Interviewer: How does a nanobody grip a site that mixes an exposed strand, which offers backbone hydrogen bonds, with aromatic and charged side chains? The target is an HNH endonuclease from Burkholderiaceae.

Its sequence is: MGGLRRYAIFRVTTKGRGDVWMRVAESERQRSVVEVDAKRFLDAWRGPKSSHPEIAHLDKAGWKNDYKFHQAEDGFRPGWSNPVPLAEVNAGYWIDGVQDQHITASGRFVRWIWRAFPRRTPTALEPERQPYISFTNGITRTIWLLVAGAERFPVTCGSDDAAILHHFVGTADSVPCPVSNLVPDIGHIERLEQNRAFHEKLEAHGLPVWLA

The starting nanobody, numbered sequentially along its chain, is: EVQLVESGGGLVQPGGSLRLSCAASGFTFSNSLDYWVRQAPGKGLEWVSEIESSSGSTKYPQSVRGRFTISRDNAKNTLYLQMNSLRPEDTAVYYCAKREYVQVGNIYMVLEDVRGQGTLVTVSS

The two are predicted to dock like this:
């Protein structure tokens, strides 16, 4: 039962296009899925140090004029029978310092002056962590979902990024989920046999519809 | 393990009709997406219809909409494709396929996705 053909499909509700369908496959089992809040995701993507700021800051008309936008629309058209792969994102954070950090970081930097004339070191604001998002793949399908009015949608990320991504942009009623939990493992021998059988079937009959 | 056997293909004149059948045997779950794909000579696979078992929802590409109808008889565990107003470009080997899954909320864990051996449909004068 099951095999290398194992994958999970996500129903994604949009305001403008009804339900659309996305997938994650066994080949991504080292990654995790995070359901993101669309508004929080976009806000983080538009933040400093996130990838592709020139795309992130377009309005809906600008996104629709991207020549790849129609490719995403065509990708979503078959629906459940050929679900669209999840976008692959990376997430982390950076630290925004205050001007007095050079004083704090090099407290000895000013000590030859300050030992003679003590002064109050200005109170530095504690550095706040700021999210950043980058894409390994999937900018265009993400833009399409945003234009279509999806309020939440799944993405994949490295498992080390999952808690960070969810913290900054995740939906409140979800938790990060390893892909391995969505595509249950069959015993090693069964998986090796199904890999061989899948490749033979693919060669004999061409690509399955959802891979083409 | 699920096995699918197509039947009902053959030679038909343009404008004619055929009904394809796909009998499923073996272990089956209650939830599946059943669909038809076709492969014309020298071409890749083309999706032609689908039916979702729990909702009964059907979908068709523009190339066959209005001419083809997918249906399912759950008691017989059999999928059908009614093809009307056939055209020479409908000539292909037709395959049925079955995707069995477990649903948890908006997530569908696919357990098995199988395809039959195919049945030839030839539309010519």
């Amino acid at each position: 039962m099951g095999g290398l053909r194992r994958y999970a499909i996500f129903r994604v509700t949009t305001k403008g296009r009804g339900d659309v369908w996305m997938r994650v496959a066994e080949s991504e089992r080292q990654r995790s899925v995070v359901e993101v809040d669309a508004k929080r995701f976009l806000d983080a993507w538009r933040g400093p140090k996130s990838s592709h700021p020139e795309i992130a800051h377009l309005d809906k008309a600008g996104w629709k004029n991207d020549y790849k936008f129609h490719q995403a629309e065509d990708g979503f058209r078959p629906g459940w029978s050929n679900p669209v792969p999840l976008a692959e994102v990376n997430a982390g954070y950076w630290i925004d310092g205050v001007q007095d950090q050079h004083i704090t970081a090099s407290g000895r930097f000013v000590r030859w002056i300050w030992r003679a004339f003590p002064r109050r070191t200005p109170t530095a604001l504690e550095p706040e962590r700021q999210p950043y998002i980058s894409f390994t793949n999937g900018i265009t399908r993400t833009i399409w979902l945003l234009v279509a009015g999806a309020e939440r949608f799944p993405v994949t990320c490295g498992s080390d990024d999952a808690a960070i991504l969810h913290h900054f942009v995740g939906t409140a009623d979800s938790v990060p989920c390893p892909v391995s939990n969505l595509v249950p493992d069959i015993g090693h021998i069964e998986r090796l046999e199904q890999n061989r059988a899948f490749h033979e079937k693919l060669e004999a009959h061409g690509l399955p519809v959802w891979l083409a | 393990e699920v096995q699918l056997v197509e039947s009902g293909g053959g030679l038909v004149q343009p404008g004619g009709s055929l009904r394809l059948s796909c009998a499923a045997s073996g272990f089956t779950f209650s939830n599946s997406l059943d669909y038809w794909v076709r492969q014309a000579p020298g071409k890749g696979l083309e999706w032609v219809s689908e039916i979702e078992s729990s909702s009964g929802s059907t979908k068709y590409p523009q190339s066959v909409r209005g001419r083809f109808t997918i249906s399912r008889d759950n008691a017989k565990n059999t999928l059908y494709l009614q093809m009307n107003s056939l055209r020479p470009e409908d000539t292909a080997v037709y395959y049925c396929a079955k995707r069995e899954y477990v649903q948890v909320g908006n997530i569908y864990m696919v357990l098995e996705d199988v395809r039959g051996q195919g049945t030839l449909v030839t539309v010519s004068s």

Designer: All structures and outcomes here are computed, and none has been checked by experiment. The binder's CDR3 loop pairs with the target's strand at Y7, I9 and R11, while several binder side chains surround target W80. Each candidate is compared with its parent, the best design so far.

Interviewer: What about changing the binder's F to I at position 29 and Y to R at position 101?

Designer: Predicted affinity is far lower. In the parent, binder Y101 rests against target W80, while F29 in CDR1 has no lasting target contact. The candidate cannot be placed reliably, and neither change can be blamed alone.

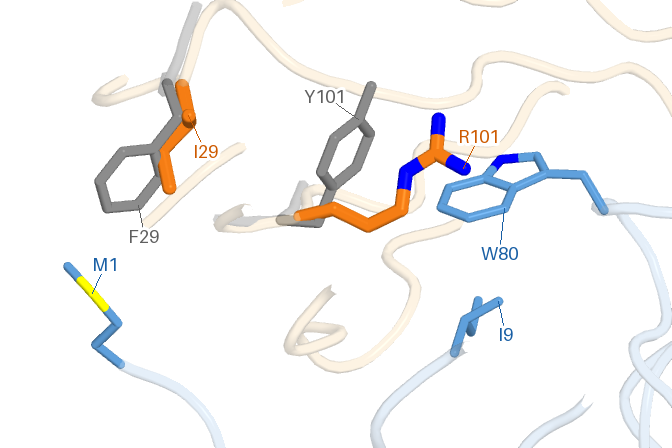
Y to R at position 101 and F to I at position 29 are overlaid on the parent's pose, with old side chains gray, new ones orange, and target M1, I9 and W80 blue. Throughout, dashed lines are the polar contacts of just the one model drawn; the text goes by what most predictions agree on, which may be fewer bonds.

Interviewer: And Y to F at position 101 with V to I at position 114?

Designer: It ranks about level, so the parent stays. Binder F101 still meets target W80, suggesting the hydroxyl is dispensable, and position 114 stays out of steady contact. The pose shifts, adding contacts with target H199 and W210 without evident benefit.

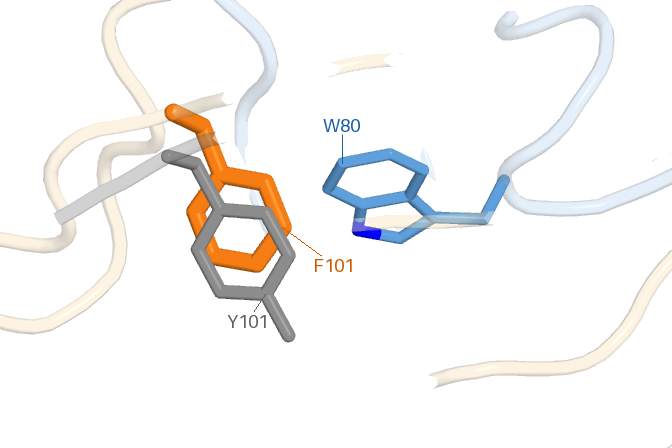
Y to F at position 101 appears beside target W80, with the parent overlaid on the new pose.

Interviewer: Y to F at position 108, with M to V at position 109?

Designer: That is much less likely to bind, by the model. No dependable pose emerges. The changes remove the hydroxyl of binder Y108, a residue that hydrogen-bonds to target R11, and shorten the side chain touching target L182. Either could matter.

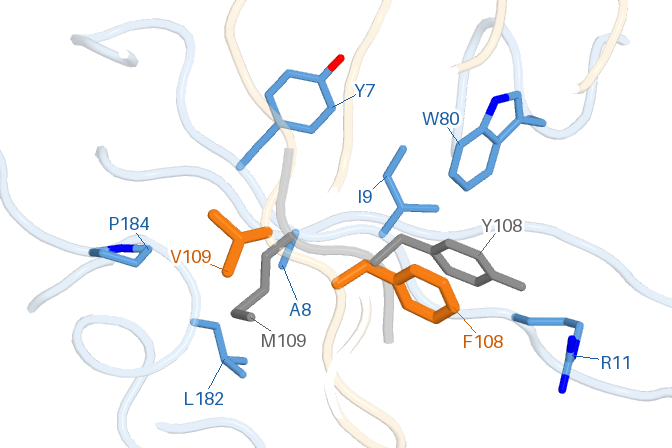
Y to F at position 108 and M to V at position 109 are overlaid on the parent's pose near target R11 and L182.

Interviewer: What does L to M at position 33 do?

Designer: It is expected to enhance affinity, and the candidate becomes the parent. This CDR1 residue keeps its contact with target W80 but leaves S81. The pose shifts, and binder Y35 also reaches that tryptophan. Flexible, unbranched methionine may let the surfaces settle together better.

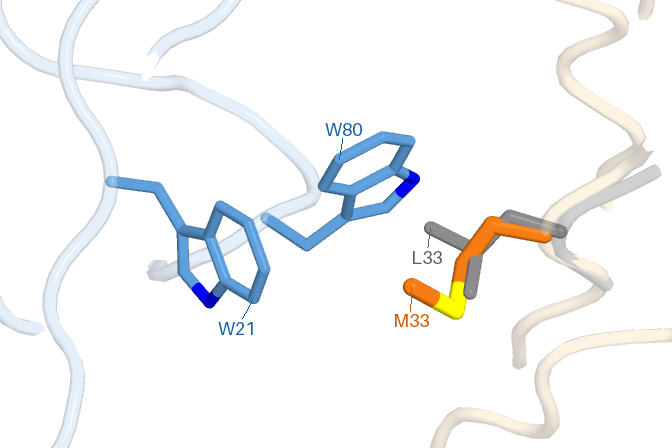
L to M at position 33 appears near target W21 and W80, with the earlier binder overlaid on the new pose.

Interviewer: L to W at position 111?

Designer: It scores far below the parent. The backbone of binder L111 hydrogen-bonds to target R6. Tryptophan instead leans against target R6 and I186, and binder Y35 loses target W80 as the pose moves. The bulky ring may displace the loop.

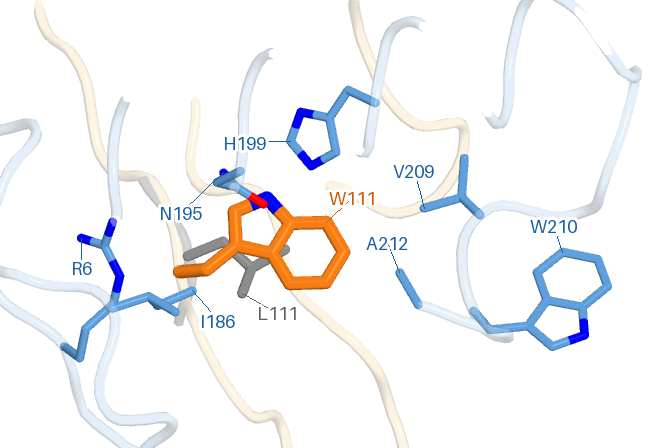
L to W at position 111 is shown with target R6 and I186.

Interviewer: And M to V at position 109 alone?

Designer: Predicted affinity is lower. Valine still touches target L182, but the pose shifts, perhaps because a short, branched side chain fits there less comfortably.

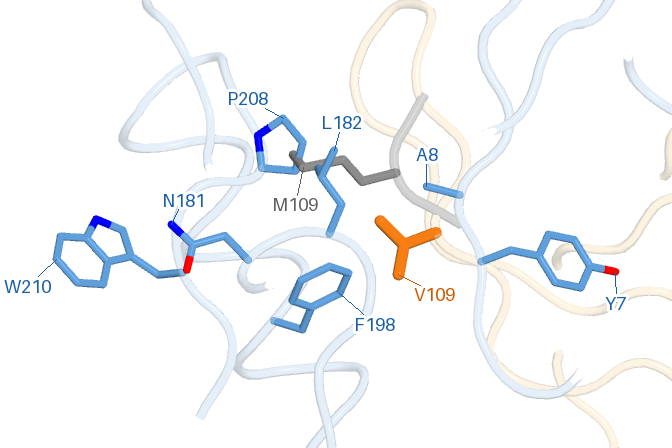
M to V at position 109 is shown with target L182 and P208.

Interviewer: Suppose that same change comes with M to Y at position 33?

Designer: The pair ranks far lower. Binder Y33 keeps contact with target W80, but binder Y35 loses it, and V109 only grazes target Y7 and L182 in the shifted pose. The drop exceeds that of valine alone, suggesting tyrosine crowds this spot.

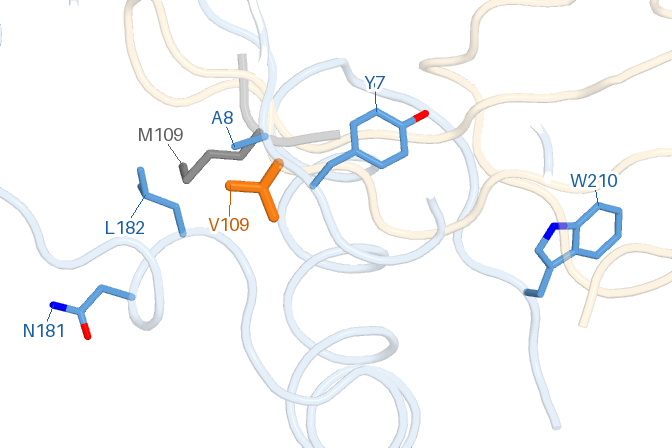
M to V at position 109 is shown with target Y7 and L182.

Interviewer: R to K at position 99, with N to F at position 106?

Designer: Together they are expected to reduce affinity. Lysine keeps arginine's hydrogen bond to target Y7 but loses those to the backbone of W80 and S81. Phenylalanine keeps the backbone pairing with target R11 and reaches F10 and L211, but gives up asparagine's additional bond to R11. Binder Y35 also leaves target W80. The effects cannot be separated.

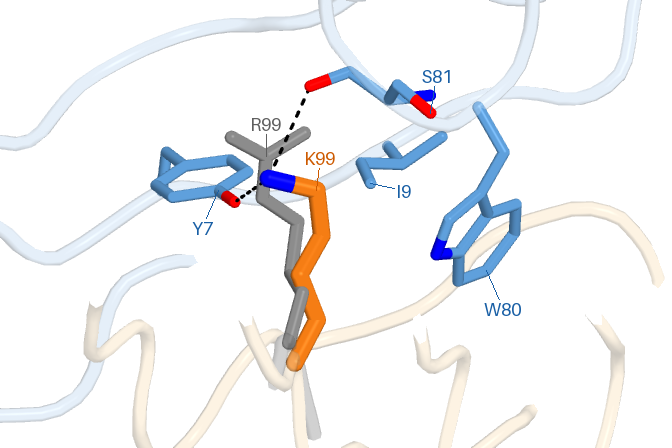
R to K at position 99 appears near target Y7, W80 and S81, with the parent overlaid on the new pose.

Interviewer: How about L to T at position 111?

Designer: Predicted affinity is much lower. With no trustworthy pose, the fate of the backbone bond to target R6 is unknown. Smaller, polar threonine may support the loop poorly.

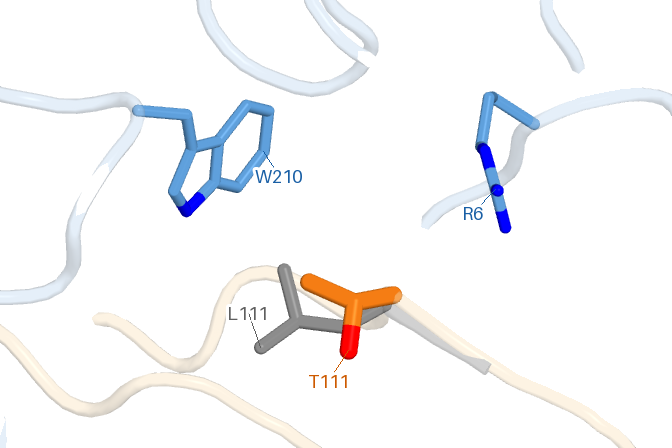
L to T at position 111 is overlaid on the parent's pose near target R6 and W210.

Interviewer: M to Y at position 109, with L to V at position 111?

Designer: This scores far below the parent. Tyrosine retains the contact with target L182, while valine loses the backbone bond to target R6 and makes no steady contact. Either change could be responsible.

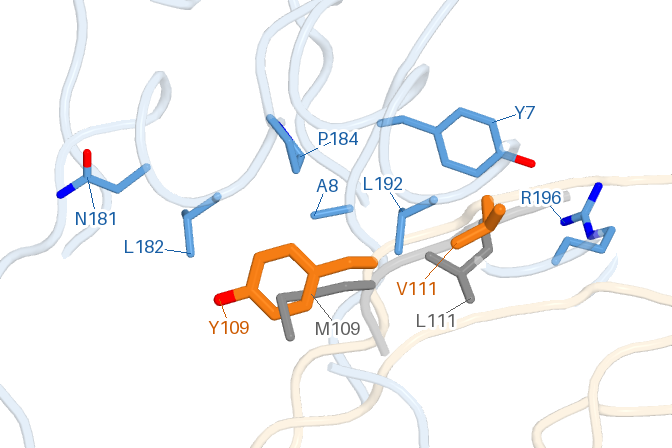
M to Y at position 109 and L to V at position 111 are shown with target Y7 and L182.

Interviewer: And M to Y at position 109 by itself?

Designer: By the model, it is far less likely to bind. No reliable pose is found, so tyrosine suffices for a large drop. Given valine's result too, the surface by target L182 seems to prefer a slender, flexible chain.

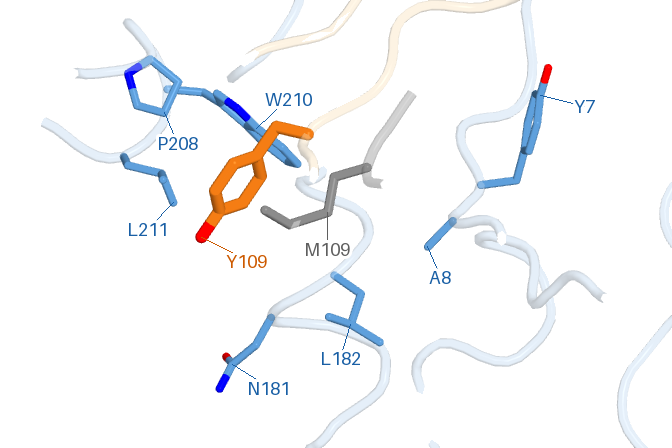
M to Y at position 109 is overlaid on the parent's pose near target L182 and W210.

Interviewer: Y to A at position 101, with Y to F at position 108?

Designer: It ranks far lower, and its placement is uncertain. Alanine removes a ring lying against target W80, and phenylalanine lacks the hydroxyl that can bond to target R11. Neither loss is isolated.

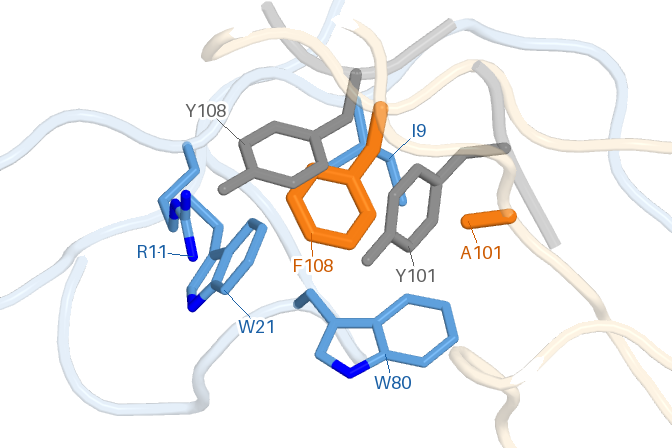
Y to F at position 108 and Y to A at position 101 are shown with target R11 and W80.

Interviewer: What happens with R to I at position 99?

Designer: Predicted affinity is essentially unchanged, and the parent stays. Isoleucine touches target W80 but loses arginine's hydrogen bonds, and binder Y101 leaves that tryptophan. New contacts may compensate: binder E50 hydrogen-bonds to target W80, and binder E46 meets target R77.

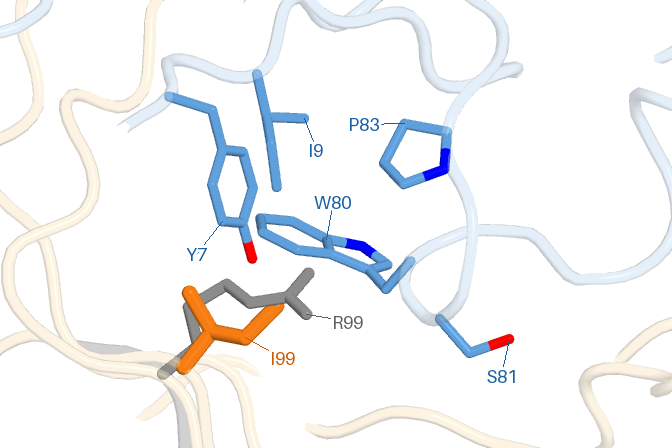
R to I at position 99 is shown with target Y7, I9 and W80.

Interviewer: Y to M at position 108?

Designer: That is expected to reduce affinity sharply. Methionine keeps the backbone pairing with target I9 and touches I9 and W21, but loses R11 and W80. Binder I107 also leaves target L182. New bonds to target S81 apparently cannot replace what the ring and hydroxyl supply.

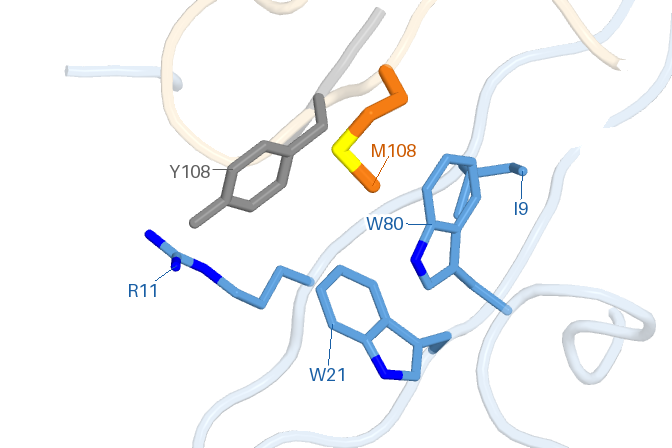
Y to M at position 108 is shown with target I9, R11, W21 and W80.

Interviewer: And I to L at position 107?

Designer: It scores below the parent. Both isomers touch target F10 and L182, but binder N106 loses a hydrogen bond to the backbone of target R11. Isoleucine's branching near the backbone may better support the strand shape.

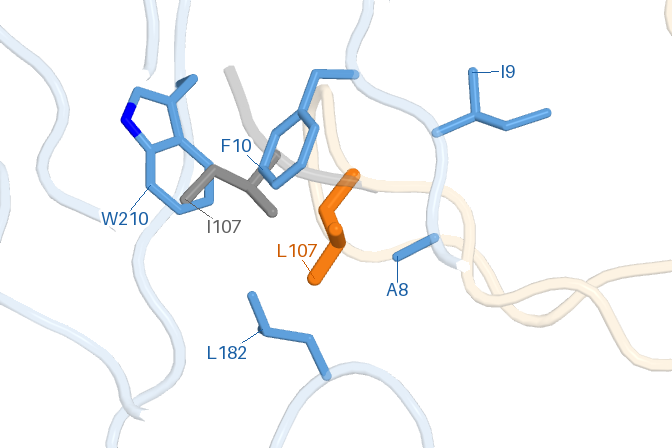
I to L at position 107 is shown with target F10 and L182.

Interviewer: R to S at position 99, with N to Y at position 106?

Designer: Predicted affinity is higher, and both changes are kept. Serine gives up target Y7, I9 and S81 but touches and hydrogen-bonds to W80. Tyrosine keeps the backbone pairing with target R11, trading asparagine's additional bond for contacts with target F10, E35 and P154. Binder M33 now reaches target W21, and binder E50 bonds to target W21 and the W80 backbone. Serine may make room while tyrosine extends the interface, but neither earns the credit alone.

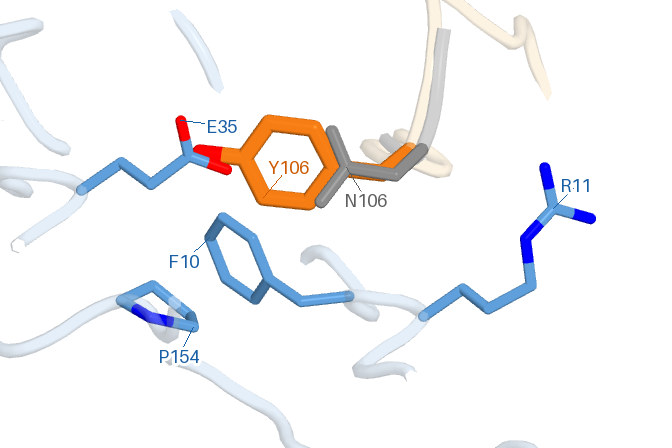
N to Y at position 106 is shown with target F10, R11, E35 and P154.

Interviewer: Which design is best overall?

Designer: The one carrying L to M at position 33, R to S at position 99 and N to Y at position 106. It ranks far higher than the start, with a confidently predicted interface.

Its sequence is: EVQLVESGGGLVQPGGSLRLSCAASGFTFSNSMDYWVRQAPGKGLEWVSEIESSSGSTKYPQSVRGRFTISRDNAKNTLYLQMNSLRPEDTAVYYCAKSEYVQVGYIYMVLEDVRGQGTLVTVSS

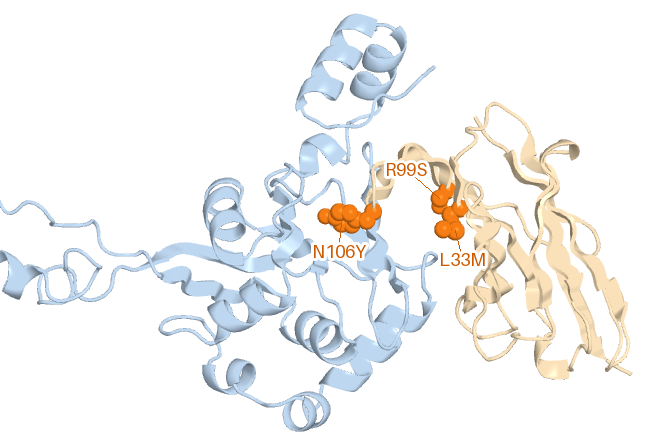
The final complex shows the target in pale blue and the binder in pale orange, with side chains that differ from the start as orange spheres.

Interviewer: So what does this target want from a binder?

Designer: The predictions favor a CDR3 whose backbone at positions 106, 108 and 110 pairs with target R11, I9 and Y7. Along it, they prefer branched isoleucine at 107, tyrosine's ring and hydroxyl at 108, flexible methionine at 109 and leucine at 111. Around target W80, they favor methionine at binder position 33 and probably an aromatic ring at 101. Arginine at 99 appears dispensable, and small serine there does well together with tyrosine at 106. They argue against valine or tyrosine at 109, tryptophan or threonine at 111, and losing the ring at 108.